# Side-chain changes in a nanobody against a DC-UbP/UBTD2 domain protein

The target was a DC-UbP/UBTD2 N-terminal domain-containing protein from Pentapetalae.

Target sequence: MGCAGSSQAKGDGSAKKIRKPKPWKHPQPITNSQLVQLREEFWDTAPHYGGRKEIWDALRAAAEADINLAQAIVDSAGVIIQNPDMTVCYDERGAKYELPKYVLSEPTNLIQEG

Starting nanobody, numbered sequentially along its chain: QVQLVESGGGLVQAGGSLRLSCAASGRTSSIRRIGWFRQAPGKEREFVAAIQWIKGRTYYADSVKGRFTISRDNAKNTVYLQMNSLKPEDTAVYYCAAGDKFDGLYYYADSYDYWGQGTQVTVSS

Predicted structure:
């Protein structure tokens, strides 16, 4: 007695595969030390403008992980990907999370220290 | 939109002090940072100081460190620039500017989206 197929045709919200941002230039060349400081300032400051701590924590972990782990983190946290490069995301409550490219990848014009 | 109005400029003798105010109105919830810039006649606009809107971390041009202090009134949408030990070289029109992005470009005028009309500061010898 076969169950009538609950076809998945309508539930085809294709899982969005995330990717790193395309190559980009920072408007000003910066050193790796400056990039680290810029990233820390973002993660410290952005949550004060909205969103949930657990989602911000997940997004930071994803931004710092390789792409396969980042995908797993985003999926398990229930983050809704708007832009495949993770620059725009939402949570299930509709809060918007905007990530600058500099927390997601290095600019092409990074200055070598030393 | 964000509107910014500077006040507090004027004439002062070298070694004196002035306090500039920058009052923000409109969609102030979008502000991420406020900066002060200045422009002397015939020169390009130069960075003076900046403050993060919420966390209050501050940034200063080397030429003003130790003499100028940027601060924000937590109860108001107002940022202050306290200018002490003024020198004739500080003579300029001072502009307040607001950025609505987390881009870390505190020092660069082009990164700021909203500007006041400026207030004249003149330091006589």
């Amino acid at each position: 007695m076969g169950c009538a197929g609950s076809s998945q045709a309508k539930g085809d919200g294709s899982a969005k595969k995330i990717r790193k941002p395309k190559p980009w230039k920072h408007p000003q060349p910066i050193t790796n030390s400056q990039l680290v400081q810029l990233r820390e300032e973002f993660w410290d400051t952005a949550p004060h403008y909205g969103g949930r701590k657990e989602i911000w924590d997940a997004l930071r972990a994803a931004a710092e992980a390789d792409i396969n782990l980042a995908q797993a983190i985003v999926d398990s946290a229930g983050v809704i990907i708007q832009n495949p490069d993770m620059t725009v995301c939402y949570d299930e409550r509709g809060a918007k999370y905007e990530l600058p490219k500099y927390v997601l990848s290095e600019p092409t014009n990074l200055i070598q220290e030393g | 939109q964000v509107q910014l109005v500077e006040s507090g400029g004027g004439l002062v003798q070298a070694g004196g002090s002035l306090r500039l105010s920058c009052a923000a109105s409109g969609r102030t919830s979008s502000i991420r940072r406020i900066g002060w810039f200045r422009q002397a006649p015939g020169k390009e606009r130069e960075f003076v100081a900046a403050i993060q809107w919420i966390k209050g971390r501050t940034y200063y041009a080397d030429s003003v460190k130790g003499r100028f202090t940027i601060s924000r009134d937590n109860a108001k949408n107002t940022v202050y620039l306290q200018m002490n030990s003024l020198k004739p070289e500080d003579t300029a029109v001072y502009y307040c500017a607001a950025g609505d992005k987390f881009d870390g470009l505190y020092y660069y005028a082009d990164s700021y989206d909203y500007w006041g009309q400026g207030t004249q500061v003149t330091v006589s010898s």

All structures and binding outcomes described here were computed, and none was measured in an assay.

## Y59F+Y108W

The predicted interface of Y59F+Y108W was about as good as that of the incumbent (the best design so far, here the starting nanobody), which stayed. Removing the hydroxyl from Y59 in CDR2 eliminated its hydrogen bond to target E41. In CDR3, W108 still rested against target Q28 but lost the tyrosine's hydrogen bond. Neither bond seemed indispensable.

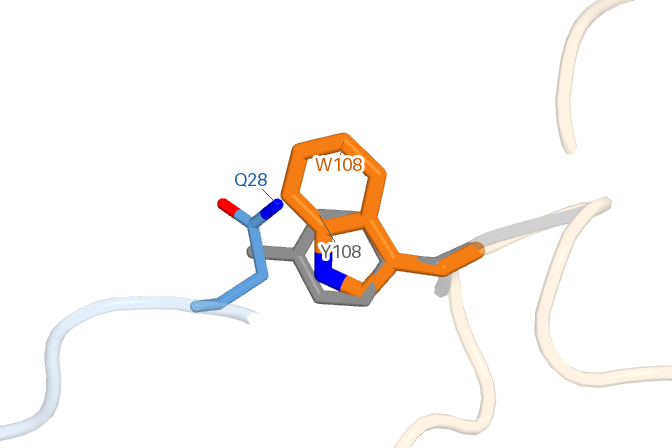
Y108W beside target Q28, with the old side chain gray, the new one orange and target residues blue. Only one of the repeated predictions is pictured each time, with dashes for its possible hydrogen bonds; the description keeps to bonds found in a majority of the models.

## D110S

According to the structural model, D110S left binding essentially unaffected, and it was not kept. Neither side chain at this CDR3 position made lasting contact with the target. Binder K55 stopped packing against target H48, at no evident cost.

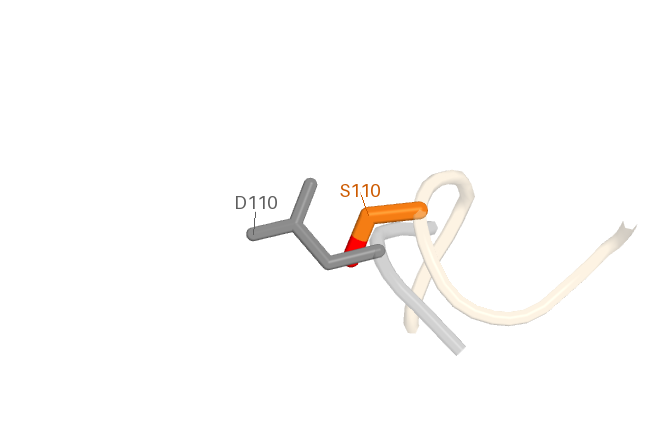
D110S, with no target residue near enough to draw.

## F102Y+G104A

When F102Y+G104A modified CDR3, predicted affinity fell, and the pair was dropped. Binder F102 had nestled against target F42, T45, A46 and Y49, its backbone hydrogen-bonded to target Y102, while binder G104 grazed target L38. The mutant could not be placed reliably, so crowding by the added hydroxyl or methyl remained conjecture.

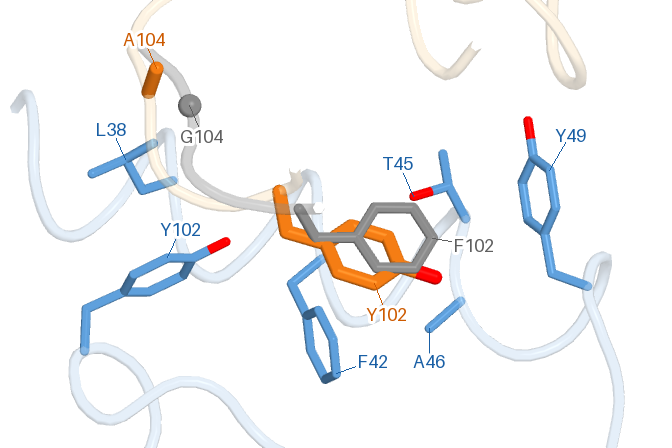
F102Y+G104A with target L38, F42, T45, A46, Y49 and Y102.

## I54V

With I54V, the modelled nanobody appeared to bind just as tightly, and the incumbent stood. Valine, one carbon smaller, preserved this CDR2 position's packing against target H48 and Y49.

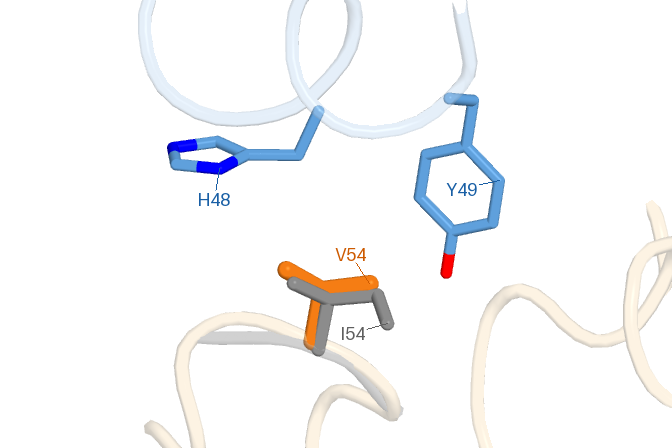
I54V against target H48 and Y49.

## K55N+F102W

The computed interface of K55N+F102W roughly matched the incumbent's and did not displace it. In CDR2, N55 replaced a salt bridge to target D44 with a hydrogen bond and gave up packing on target T45 and H48. Binder W102 kept the phenylalanine's contacts and added a hydrogen bond to T45. The site evidently accommodated a larger aromatic ring, though gains and losses may have cancelled.

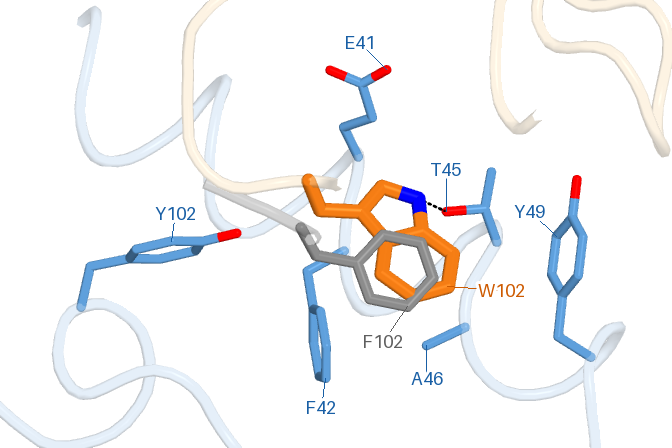
F102W among target E41, F42, T45, A46, Y49 and Y102.

## F102H+D103Y

In the model, F102H+D103Y decreased binding, and the mutant was discarded. It put a smaller, polar ring at the well-packed binder position 102 and a bulky one at 103, where aspartate had only brushed target H26 and Y102. No dependable pose emerged to show which change mattered.

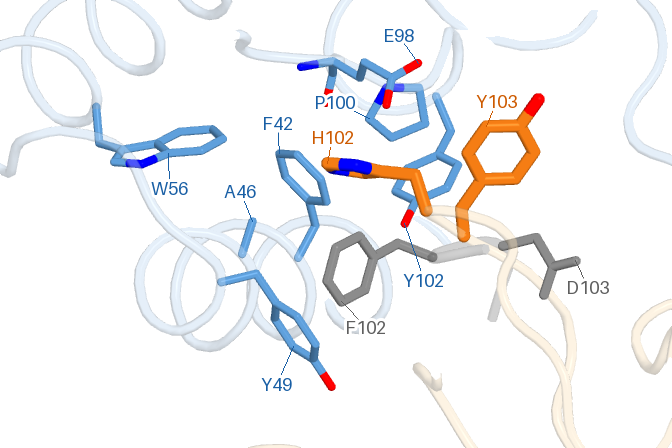
F102H+D103Y laid onto the incumbent's pose, near target F42, A46, Y49, W56, E98, P100 and Y102.

## D100T+Y107D

D100T+Y107D raised predicted affinity, and this mutant became the incumbent. Neither CDR3 position touched the target consistently, before or after. Elsewhere, binder R33 gained a salt bridge to target E41, binder L105 moved from target P27 to Q34 and L38, and binder K55 left target T45. The benefit may have come indirectly, through a resettled loop.

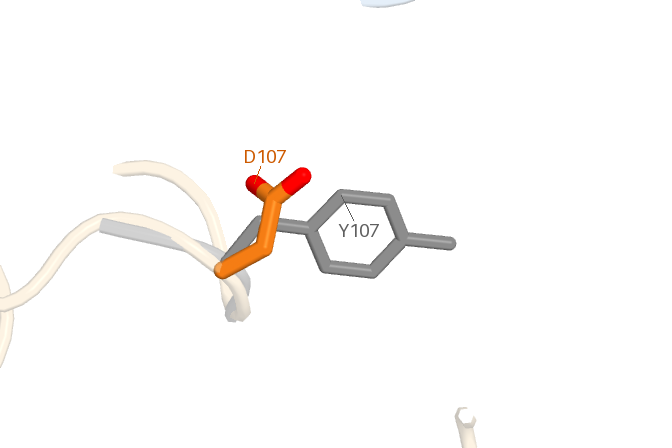
Y107D, with the old binder laid onto the new pose and no target residue close enough to draw.

## Q52D+F102D

With Q52D+F102D, the nanobody was predicted to bind far less tightly, and both changes were rejected. Q52 in CDR2 had lain at the fringe of target E41 and T45. The mutant had no trustworthy pose, but one new carboxylate near acidic E41 and another replacing a packed aromatic ring were both plausible liabilities.

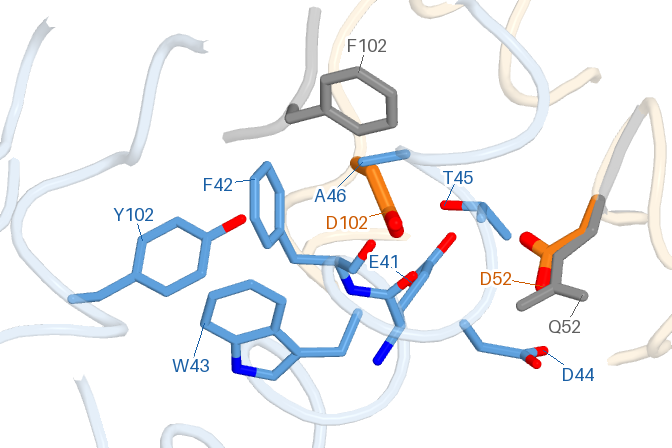
Q52D+F102D laid onto the incumbent's pose, near target E41, F42, W43, D44, T45, A46 and Y102.

## F102V

The predicted interface of F102V was worse than the incumbent's, so phenylalanine stayed. Valine held on to target F42 and the backbone hydrogen bond to target Y102, but no longer reached T45, A46 or Y49. New contacts from binder D103 and L105 did not compensate. Hydrophobicity without sufficient size was apparently inadequate.

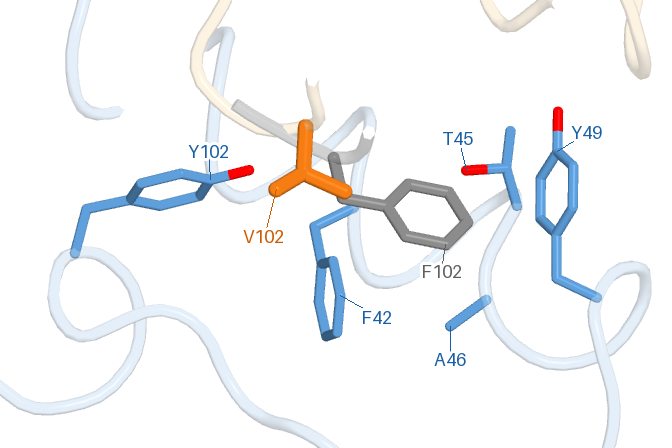
F102V with target F42, T45, A46, Y49 and Y102.

## F102L+L105I

According to the model, F102L+L105I weakened binding, and it was set aside. Binder L102 lost the same contacts as valine had, while binder I105 kept target I30 and L38 but traded Q34 for H26. The result again suggested a need for an aromatic ring at 102, although the isoleucine could have contributed.

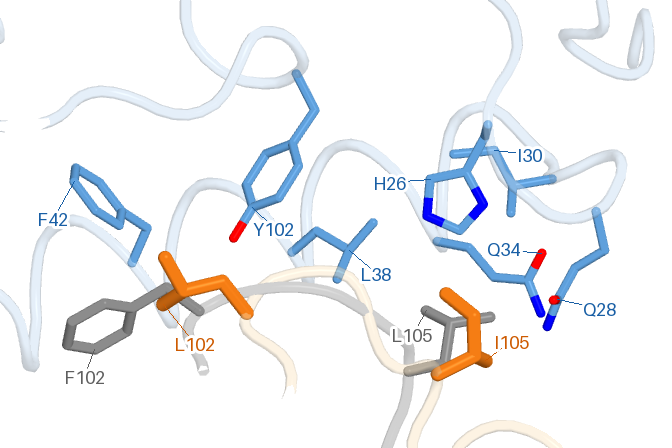
F102L+L105I with target H26, Q28, I30, Q34, L38, F42 and Y102.

## I54V+D103V

Through I54V+D103V, predicted affinity rose, and both changes were carried forward. Binder V54 added target T45 to its contacts. Binder V103, unlike the marginally engaged aspartate, packed against target E41 and took over the backbone hydrogen bond to target Y102. Binder F102 shifted from target A46 and Y49 toward E98, L99 and P100. Since I54V alone had been neutral in the starting design, removing a negative charge near E41 was a plausible, though untested, explanation.

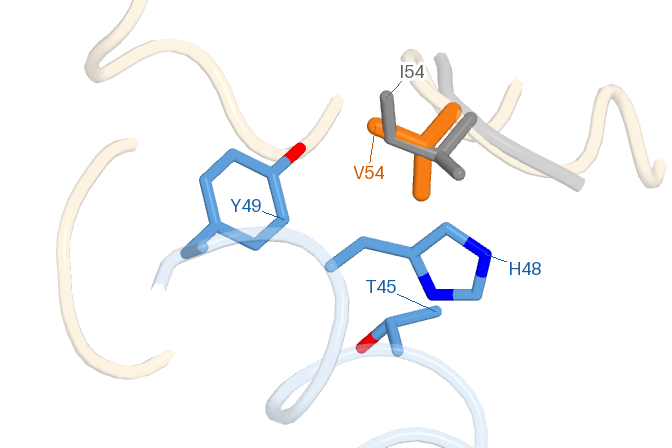
I54V with target T45, H48 and Y49.

## R33G+Y108R

With R33G+Y108R, the modelled nanobody appeared to bind much less tightly, and the incumbent remained. Glycine in CDR1 abolished the salt bridge to target E41, while binder R108 still lay against target Q28. Binder R57 formed salt bridges to target E41 and D44, but binder Y59 and V103 lost their hydrogen bonds. Added flexibility at 33 or loss of the ring at 108 could each have unsettled the interface.

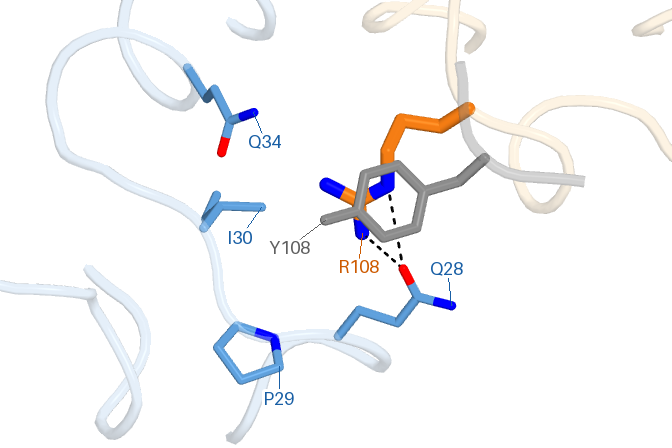
Y108R near target Q28, P29, I30 and Q34.

## G99D

The computed interface of G99D was far better than the incumbent's, and the mutant took its place. Neither residue at this CDR3 position contacted the target steadily. However, binder R32 gained a hydrogen bond to target T45, binder Q52 packed against T45, and binder F102 left target E98 and L99 for L38. Replacing glycine may have restrained the loop favorably. Binder R33's salt bridge to target E41 disappeared, so it was evidently dispensable.

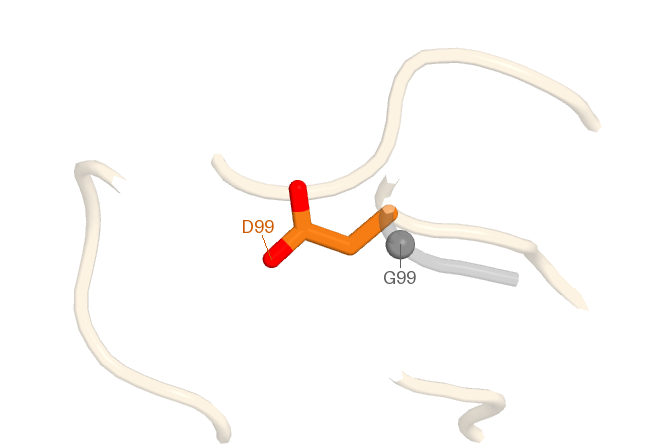
G99D, with no target residue within drawing range.

## W53R

In the structural model, W53R left binding about the same, and it was not adopted. The CDR2 tryptophan had scarcely met target Y49, whereas arginine packed against it and formed a hydrogen bond. Binder Q52 lost its contact with target T45, perhaps offsetting the gain.

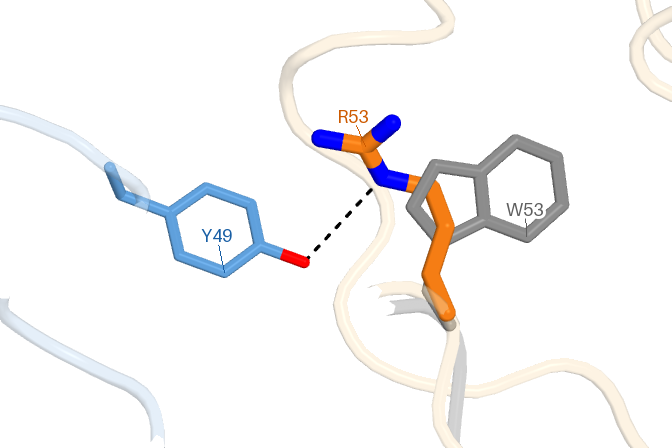
W53R beside target Y49.

## R32M+Y59F

R32M+Y59F lowered predicted affinity and was not retained. Binder M32 and F59 packed against target Y49 and E41 respectively, but could not supply the former hydrogen bonds to T45 and E41. Binder Q52 and V54 also lost T45, and binder F102 lost target L38. Earlier tolerance of Y59F, in another pairing, pointed tentatively to R32M.

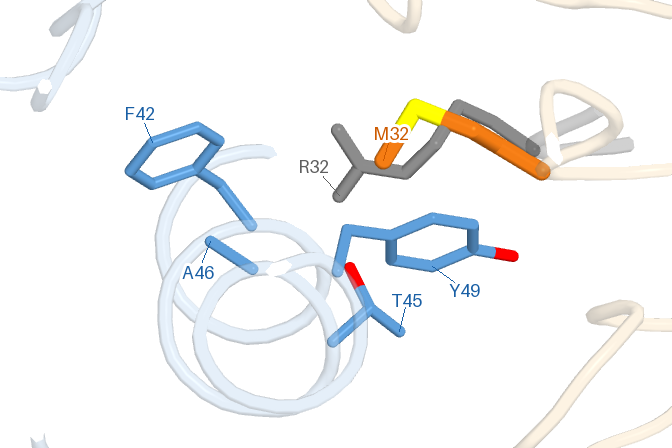
R32M with target F42, T45, A46 and Y49.

## L105F

With L105F, the nanobody was predicted to bind less tightly, so leucine was kept. Phenylalanine preserved the backbone hydrogen bond to target Q28 and packing on Q34, but exchanged packing on Q28 and I30 for Q37. The larger, flat ring seemed to fit this nook less well.

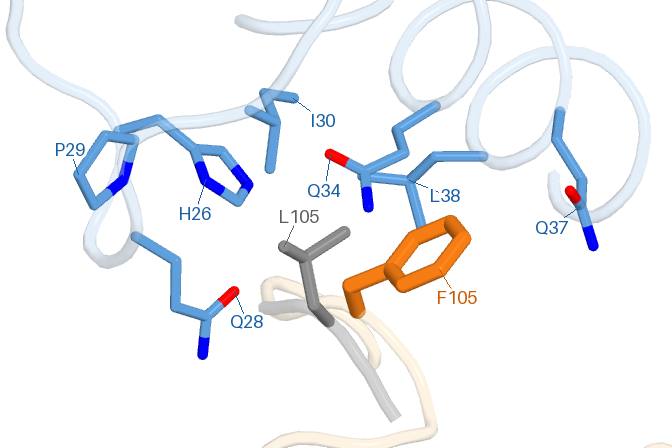
L105F among target H26, Q28, P29, I30, Q34, Q37 and L38.

## What the predictions favored

The best design combined I54V, G99D, D100T, D103V and Y107D. Its interface was confidently modelled, and its predicted binding far exceeded that of the starting nanobody.

Final sequence: QVQLVESGGGLVQAGGSLRLSCAASGRTSSIRRIGWFRQAPGKEREFVAAIQWVKGRTYYADSVKGRFTISRDNAKNTVYLQMNSLKPEDTAVYYCAADTKFVGLYDYADSYDYWGQGTQVTVSS

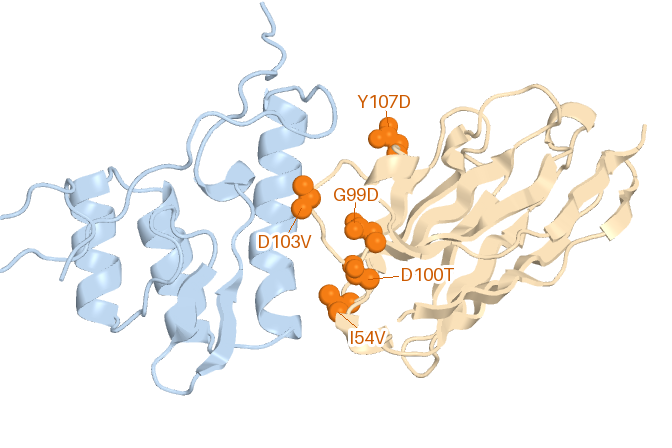
The final complex, with the target pale blue, the binder pale orange and the changed side chains as orange spheres.

On the target's helical surface, the predictions favored a large aromatic residue at binder position 102, finally seated against target L38, E41 and F42. Around target T45, H48 and Y49, they favored a compact hydrophobe at 54 and a hydrogen-bonding arginine at 32. Binder K55 and Y59 complemented target D44 and E41, although both were replaced in neutral pairs.

Along the target loop from H26 to I30, the preferred binder residues were valine at 103 and leucine at 105, both hydrogen-bonding through their backbones, with Y108 and S111 meeting target Q28. Substitutions without direct contact also mattered, above all aspartate for glycine at 99.

The predictions argued against aliphatic residues at binder position 102 and phenylalanine at 105. With less certainty, because the changes came in pairs, they also disfavored tyrosine, histidine or aspartate at 102, acid at 52, and removal of the arginines at 32 and 33.